# An antibody Fv against a winged helix domain

The target was a winged helix DNA-binding domain-containing protein from Desulfococcaceae, possibly a single domain of it. Its site comprised a helical face rich in lysine and arginine, together with the adjoining strands and loops.

Target sequence: MAGKKKRPVSFNTLVKMFMRDYNIPTKKDIDKLITRMDRLEQLIREISDRPRYNPQKRKTPGSSETASARVLDIIKEYKKGINFSEIKEKTGFKEKRLRNIIYNLDKTGKIKKIGRGIYTADSEQ

Starting antibody: VH: QVQLQQSGPGLVKPSQTLSLTCGISGDSITSDDIAWNWLRQSPSRGLEWLGRTIYVDQWHNDYAVSMKSRITINPDTSRNQFSLQLNSVTPEDTAVYYCARLPDELFYDNPDDEGVWGRGTLVTVSS VL: QSVLTQPPSASGTPGQRVTISCSGSSSSSLGYGLNWYQQVPGKPPKLLIYYNDERISGVSDRFSGSKSGTSASLAISGLQSEDEADYYCEAWERRLYEAVFGGGTKLTVL

Co-folded model of the target and the binder:
Amino acid sequence: MAGKKKRPVSFNTLVKMFMRDYNIPTKKDIDKLITRMDRLEQLIREISDRPRYNPQKRKTPGSSETASARVLDIIKEYKKGINFSEIKEKTGFKEKRLRNIIYNLDKTGKIKKIGRGIYTADSEQ
Amino acid sequence: QVQLQQSGPGLVKPSQTLSLTCGISGDSITSDDIAWNWLRQSPSRGLEWLGRTIYVDQWHNDYAVSMKSRITINPDTSRNQFSLQLNSVTPEDTAVYYCARLPDELFYDNPDDEGVWGRGTLVTVSS
Amino acid sequence: QSVLTQPPSASGTPGQRVTISCSGSSSSSLGYGLNWYQQVPGKPPKLLIYYNDERISGVSDRFSGSKSGTSASLAISGLQSEDEADYYCEAWERRLYEAVFGGGTKLTVL
Repeated sequence: MAGKKKRPVSFNTLVKMFMRDYNIPTKKDIDKLITRMDRLEQLIREISDRPRYNPQKRKTPGSSETASARVLDIIKEYKKGINFSEIKEKTGFKEKRLRNIIYNLDKTGKIKKIGRGIYTADSEQ
Repeated sequence: QVQLQQSGPGLVKPSQTLSLTCGISGDSITSDDIAWNWLRQSPSRGLEWLGRTIYVDQWHNDYAVSMKSRITINPDTSRNQFSLQLNSVTPEDTAVYYCARLPDELFYDNPDDEGVWGRGTLVTVSS
Repeated sequence: QSVLTQPPSASGTPGQRVTISCSGSSSSSLGYGLNWYQQVPGKPPKLLIYYNDERISGVSDRFSGSKSGTSASLAISGLQSEDEADYYCEAWERRLYEAVFGGGTKLTVL
């Protein structure tokens, strides 16, 4: 009775299962490698550039609490919510940096998740 | 295939520190969107979340409020494992302890990630 | 007292539909959606439903989840003897920033 038609997973999920079975790197695998490279770059900078990157050149996004405020301001503009990719596109932040900002905004109660990958501001609730 | 291997003593005396380790194979402890959790289960309290460690550009730890004063979860990237330390145990800490690889609720968007659990370690706190 | 309340038991006969409820005391307990776990005796819990109603890959379509306000339900249609297990709801408590589990429901298949 049960299982007359085994409901297949979504097309995206089927592709992911196929890529796993053939040891094909997913987007997530590639993003993970990029994150490790960014972390290594950061560590190298901390060791070799401790006296420093030259501050006279330009403003660096996320050099202060301004980065968190900018991300929060963007999320506030979207009453129906905004997804991670759109925030990344509008801010230009690297993925891992943006993830950390969103994590901290969520933990401090300034944003909330209202759907899969969708965030909204959570002030005064 | 991701697997979690739990290790640690099954008997701990009151007032001592419970210490468990969870080894990870088939995945990296720094995997995106993944939290590394400790939980426990007992007949009197059911299933309880104790805390997690998660790598989001840096390590973050989140602990249940009831456990914060006694718990430490430490990631070890060189050994690809994470540990639980629970200080000042009492017989009420007797439970089956689980480590679990679970999606982080904030960033998770992969519907095929069922999570991976260790087999469980019964820890008895008794003199 | 658990933040998430489940009935301690439920039962049904093979082929029936059974529902298991999960109620939160506030909307913050259900902020990131609600998950459902199945635990067969002697084994660790297994995630069935993620974020209110999303079945995990490989989970039978006999299982379905729903949420309305501060209340959620797990439905099991076409009940089978292997469905006999403990079922837990779980949600993220945003105010305390921790996961919370319901007390669990023991499902007996008669």

Every structure here was computed, and every binding outcome was inferred from those models rather than measured. Numbering is sequential along each chain. Antibody residues are marked HC (heavy chain) or LC (light chain), and unmarked residues belong to the target. Each candidate was compared with the parent, the best design up to that point.

## The loop at Arg116 and the light-chain margin

The first candidate carried tyrosine in place of HC Asp109, a mutation predicted to be neutral for binding. The aspartate, in CDR-H3, had rested against Arg116. In a shifted pose, the tyrosine residue reached that arginine through a backbone hydrogen bond, suggesting that the acid was dispensable in this parent.

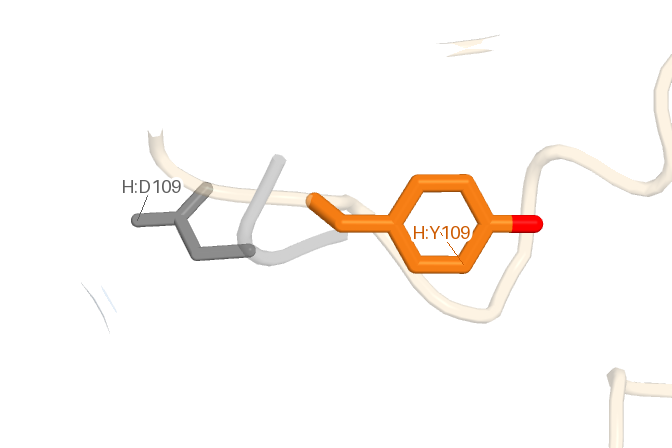
Tyrosine in place of HC Asp109, with no target residue near enough to draw; close-ups show old side chains in gray, new ones in orange and target residues in blue. These views use one predicted model apiece and draw its polar contacts as dashes; the text counts only contacts that most of the models share.

With histidine in place of LC Ser57, modelled binding paralleled the parent's. The pose moved, but neither residue at this CDR-L2 position kept a steady contact with the target.

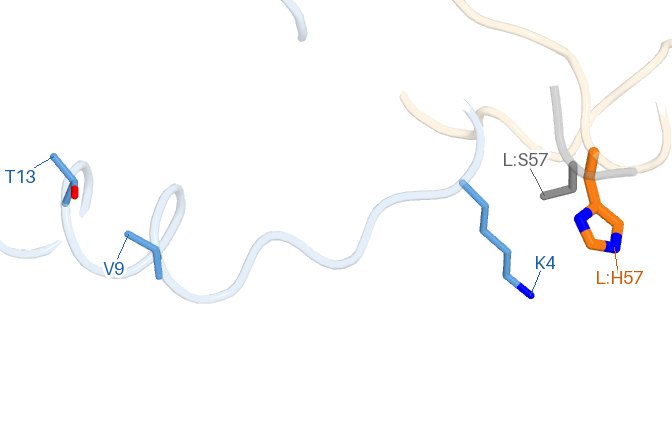
Histidine in place of LC Ser57, with target Lys4, Val9 and Thr13.

## Along the helical face

The candidate with aspartate in place of LC Tyr97 was, in the model, seemingly a far weaker binder. The CDR-L3 tyrosine had packed against Tyr103, Asp106 and Lys107 and hydrogen-bonded to Asp106. The variant yielded no reliable pose, so its contacts were unknown. Removing a broad ring and setting one carboxylate beside another could both have contributed.

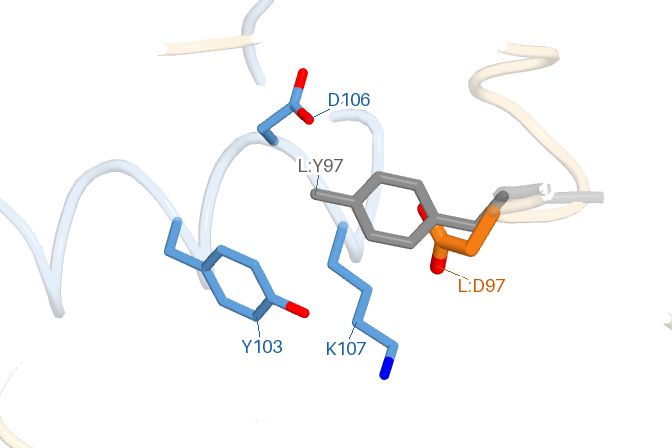
Aspartate in place of LC Tyr97, with target Tyr103, Asp106 and Lys107.

Threonine in place of HC Asp57 was predicted to be worse than the parent. In CDR-H2, the aspartate had lain against Lys96 and Asn100, whereas threonine retained only Lys96 in an altered pose. A carboxylate probably suited this basic, polar patch better than a neutral, branched side chain.

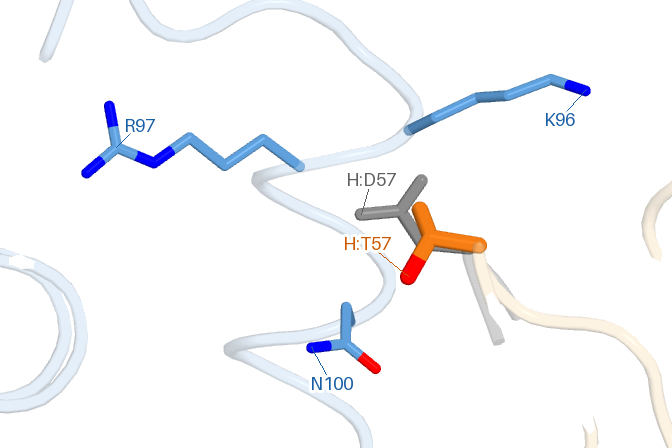
Threonine in place of HC Asp57, with target Lys96, Arg97 and Asn100.

A candidate with asparagine in place of both HC Asp32 and LC Tyr32 was expected to bind about as strongly as the parent. The HC position lost its salt bridge to Lys96. The LC position gave up a hydrogen bond to Asp106 and packing against Lys113, but bonded to the Lys113 backbone. HC Tyr108 also gained a backbone hydrogen bond with Lys113, so new bonds may have offset the losses.

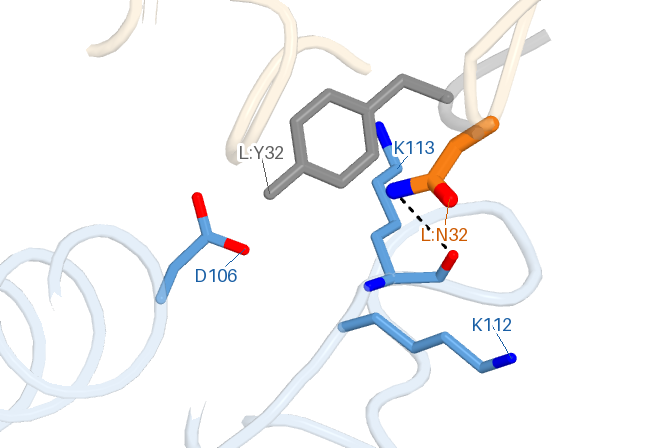
Asparagine in place of LC Tyr32, with target Asp106, Lys112 and Lys113.

## Between helix and strands, and around Arg99

Glutamate in place of HC Leu106 was computed to destabilize binding. This CDR-H3 leucine had nestled among Ile102, Tyr103, Asp106 and Tyr119, with a backbone hydrogen bond to Tyr119. Glutamate formed a salt bridge with Lys113 and still bonded to Tyr119, but left the three helix residues. As the pose changed, HC Phe107 lost Ile102 and HC Glu105 lost its backbone bond with Lys113. Although hydrogen bonds appeared elsewhere, the polar gains apparently could not replace the nonpolar packing.

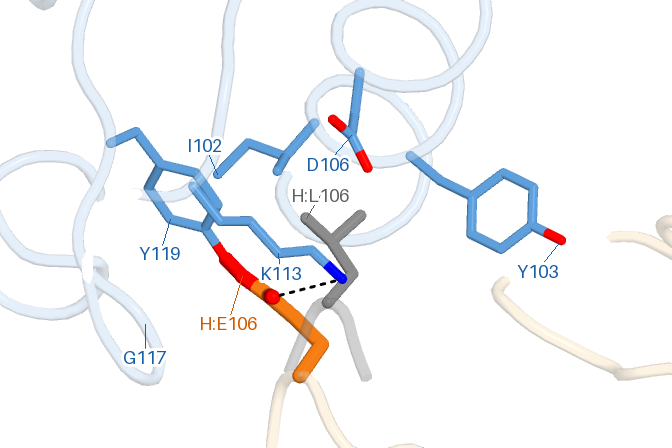
Glutamate in place of HC Leu106, with target Ile102, Tyr103, Asp106, Lys113 and Tyr119.

With isoleucine in place of HC Ser28 and tryptophan in place of HC Asp33, the next candidate underperformed the parent in predicted binding. HC position 28 had no steady contact before or after. At its CDR-H1 neighbour, HC position 33, a salt bridge with Arg99 became mere packing, while the pose shifted and HC Arg52 gained a hydrogen bond to Tyr103. The lost charge pair was the likelier cause, though neither mutation was tested alone.

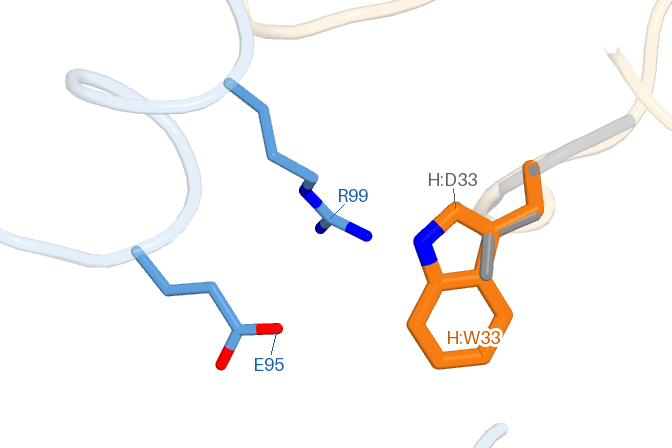
Tryptophan in place of HC Asp33, with target Glu95 and Arg99.

Tryptophan in place of HC Ser28, combined with isoleucine in place of LC Gly31, gave a modelled binder seemingly no different from the parent. HC position 28 again made no lasting contact, and LC position 31 lost only a glancing touch on Lys113. The pose moved and the bond from HC Arg52 to Tyr103 reappeared. Both positions seemed peripheral enough to accept bulk.

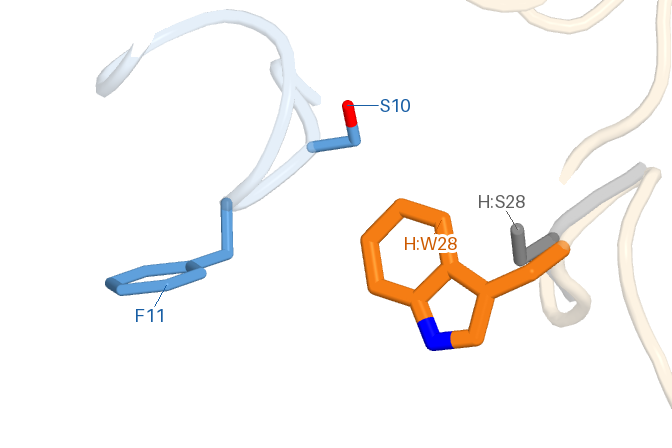
Tryptophan in place of HC Ser28, with target Ser10 and Phe11.

Aspartate in place of HC Phe107 fared worse in the prediction. The CDR-H3 ring had packed against Arg99, Ile102 and Tyr103, while the aspartate paired with Arg116 instead. In the rearranged complex, HC Leu106 lost its packing on Tyr103 and Tyr119, and HC Ile54 also left Tyr103. HC Asp32 gained a salt bridge to Arg99 but approached the like-charged Glu95. The ring probably helped seat its neighbours as well as covering nonpolar surface itself.

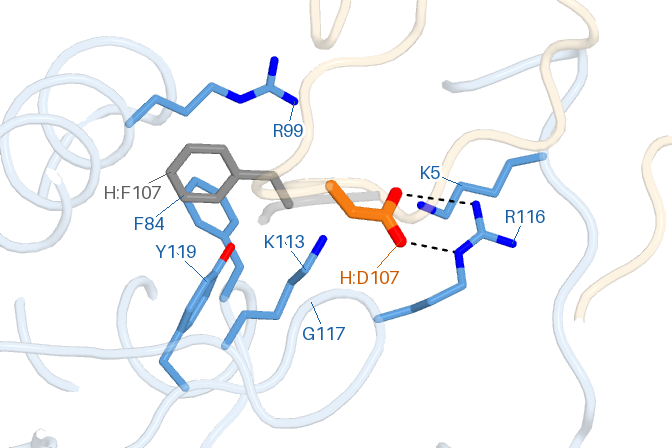
Aspartate in place of HC Phe107, with target Phe84, Arg99, Lys113, Arg116 and Tyr119.

## CDR-H2 and the rim of the site

The candidate with glutamate in place of HC Asn61 and phenylalanine in place of LC Ser57 was predicted to bind about as well as the parent. HC position 61 kept its hydrogen bond with Lys107, a backbone interaction that presumably asked little of the side chain. LC position 57 still had no steady partner. HC Arg52 again reached Tyr103 in a shifted pose.

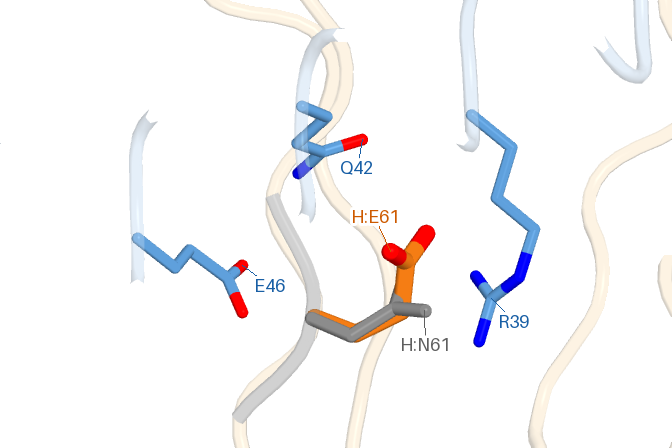
Glutamate in place of HC Asn61, with target Arg39, Gln42 and Glu46.

Glutamine in place of HC Asp109 was computed to be neutral for binding. The packing against Arg116 disappeared and nothing replaced it. Taken with the earlier tyrosine, this suggested that the contact contributed little in this parent.

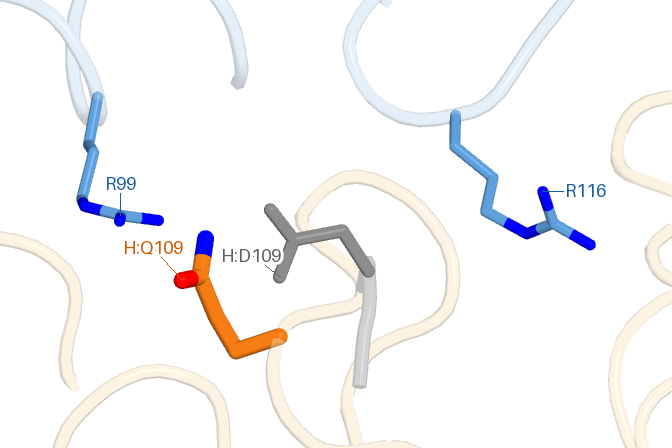
Glutamine in place of HC Asp109, with target Arg99 and Arg116.

With alanine in place of HC Val56, modelled binding outperformed the parent's. Valine had packed against Arg99 and Asn100, and alanine kept only Arg99. The pose adjusted so that HC Asp32 packed against Arg99 and HC Tyr55 against Lys96, while HC Ile54 left Tyr103. The smaller side chain may have let the loops settle more comfortably on the helix. This candidate became the parent.

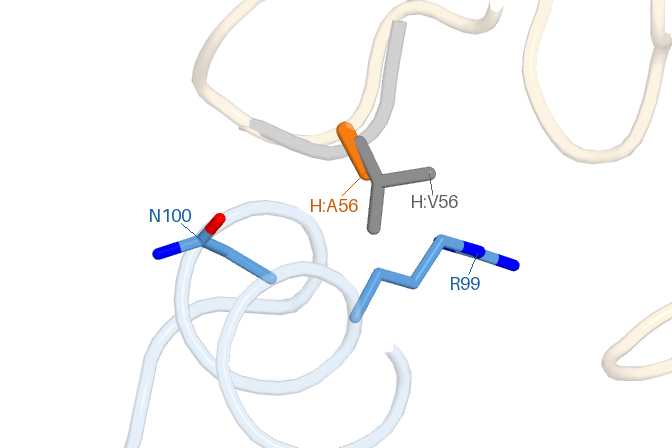
Alanine in place of HC Val56, with target Arg99 and Asn100.

## The strands around Lys113

A candidate with glutamine in place of both HC Tyr108 and LC Glu54 was seemingly a stronger binder when modelled. HC position 108 only grazed Lys113, before and after. LC position 54 surrendered its packing and salt bridge with Arg116, keeping just a faint touch. In the new pose HC Gln58 left Asn100, but HC Asp109 gained a salt bridge to Lys113 and a hydrogen bond to the Gly117 backbone. Those bonds might explain the gain, though neither mutation could be credited alone. Both were carried forward into the new parent.

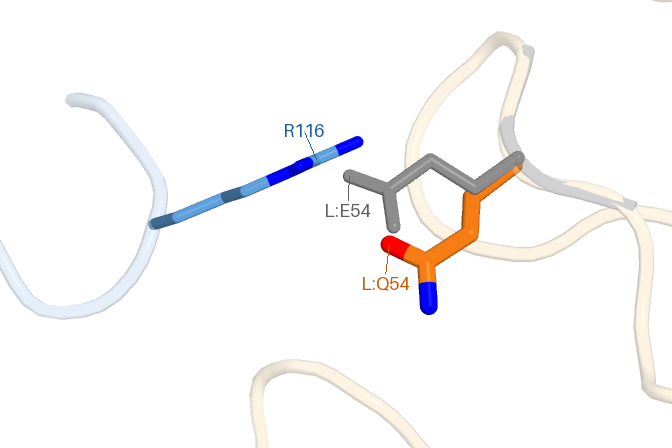
Glutamine in place of LC Glu54, with target Arg116.

Aspartate in place of LC Tyr32, together with phenylalanine in place of LC Leu96, was predicted to be equivalent to that parent. The tyrosine's hydrogen bond to Asp106 and its packing on Asp106 and Lys113 gave way to slight touches on Lys113 and Ile114. LC position 96 had no stable contact in either form. As the pose shifted, LC Arg94 formed a salt bridge with Asp106, perhaps compensating. Neither mutation was retained.

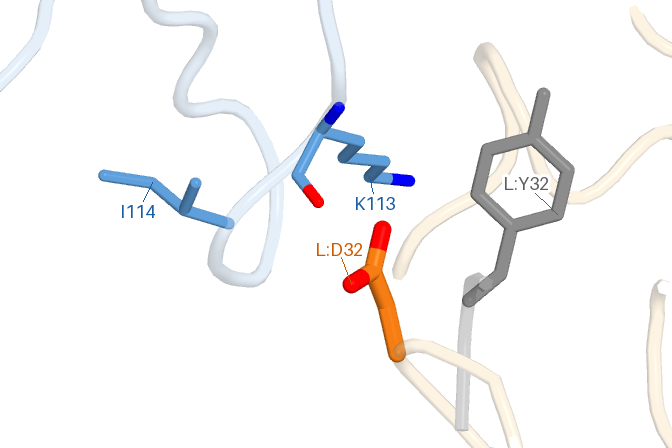
Aspartate in place of LC Tyr32, with target Lys113 and Ile114.

## The assembled interface

The best design carried alanine in place of HC Val56, glutamine in place of HC Tyr108 and glutamine in place of LC Glu54. It was predicted to bind far better than the starting antibody, with a confidently modelled interface.

Final antibody: VH: QVQLQQSGPGLVKPSQTLSLTCGISGDSITSDDIAWNWLRQSPSRGLEWLGRTIYADQWHNDYAVSMKSRITINPDTSRNQFSLQLNSVTPEDTAVYYCARLPDELFQDNPDDEGVWGRGTLVTVSS VL: QSVLTQPPSASGTPGQRVTISCSGSSSSSLGYGLNWYQQVPGKPPKLLIYYNDQRISGVSDRFSGSKSGTSASLAISGLQSEDEADYYCEAWERRLYEAVFGGGTKLTVL

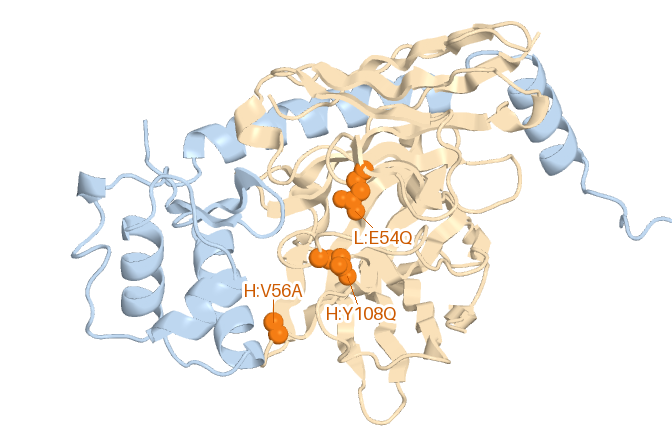
The whole final complex, with the target in pale blue, the antibody in pale orange and side chains that differ from the start as orange spheres.

The predictions favored a nonpolar and aromatic centre. HC Leu106 lay among Ile102, Tyr103 and Tyr119, HC Phe107 covered Phe84, Arg99 and Ile102, and LC Tyr97 spanned Tyr103, Asp106 and Lys107. Around this centre they favored aspartate at HC position 57 and probably 33, facing the patch formed by Lys96, Arg99 and Asn100, with small alanine preferred to valine at HC position 56.

HC Asp62 paired with Lys107, and LC Arg94 with Asp122, though neither was varied. HC Asp109 bridged to Lys113 in the final design, having been replaceable in the starting one. HC position 61 and LC positions 32 and 57 tolerated the changes tried.

Above all, the predictions argued against acids at HC positions 106 and 107 and LC position 97. Despite the site's positive charge, a new salt bridge did not make up for lost central packing.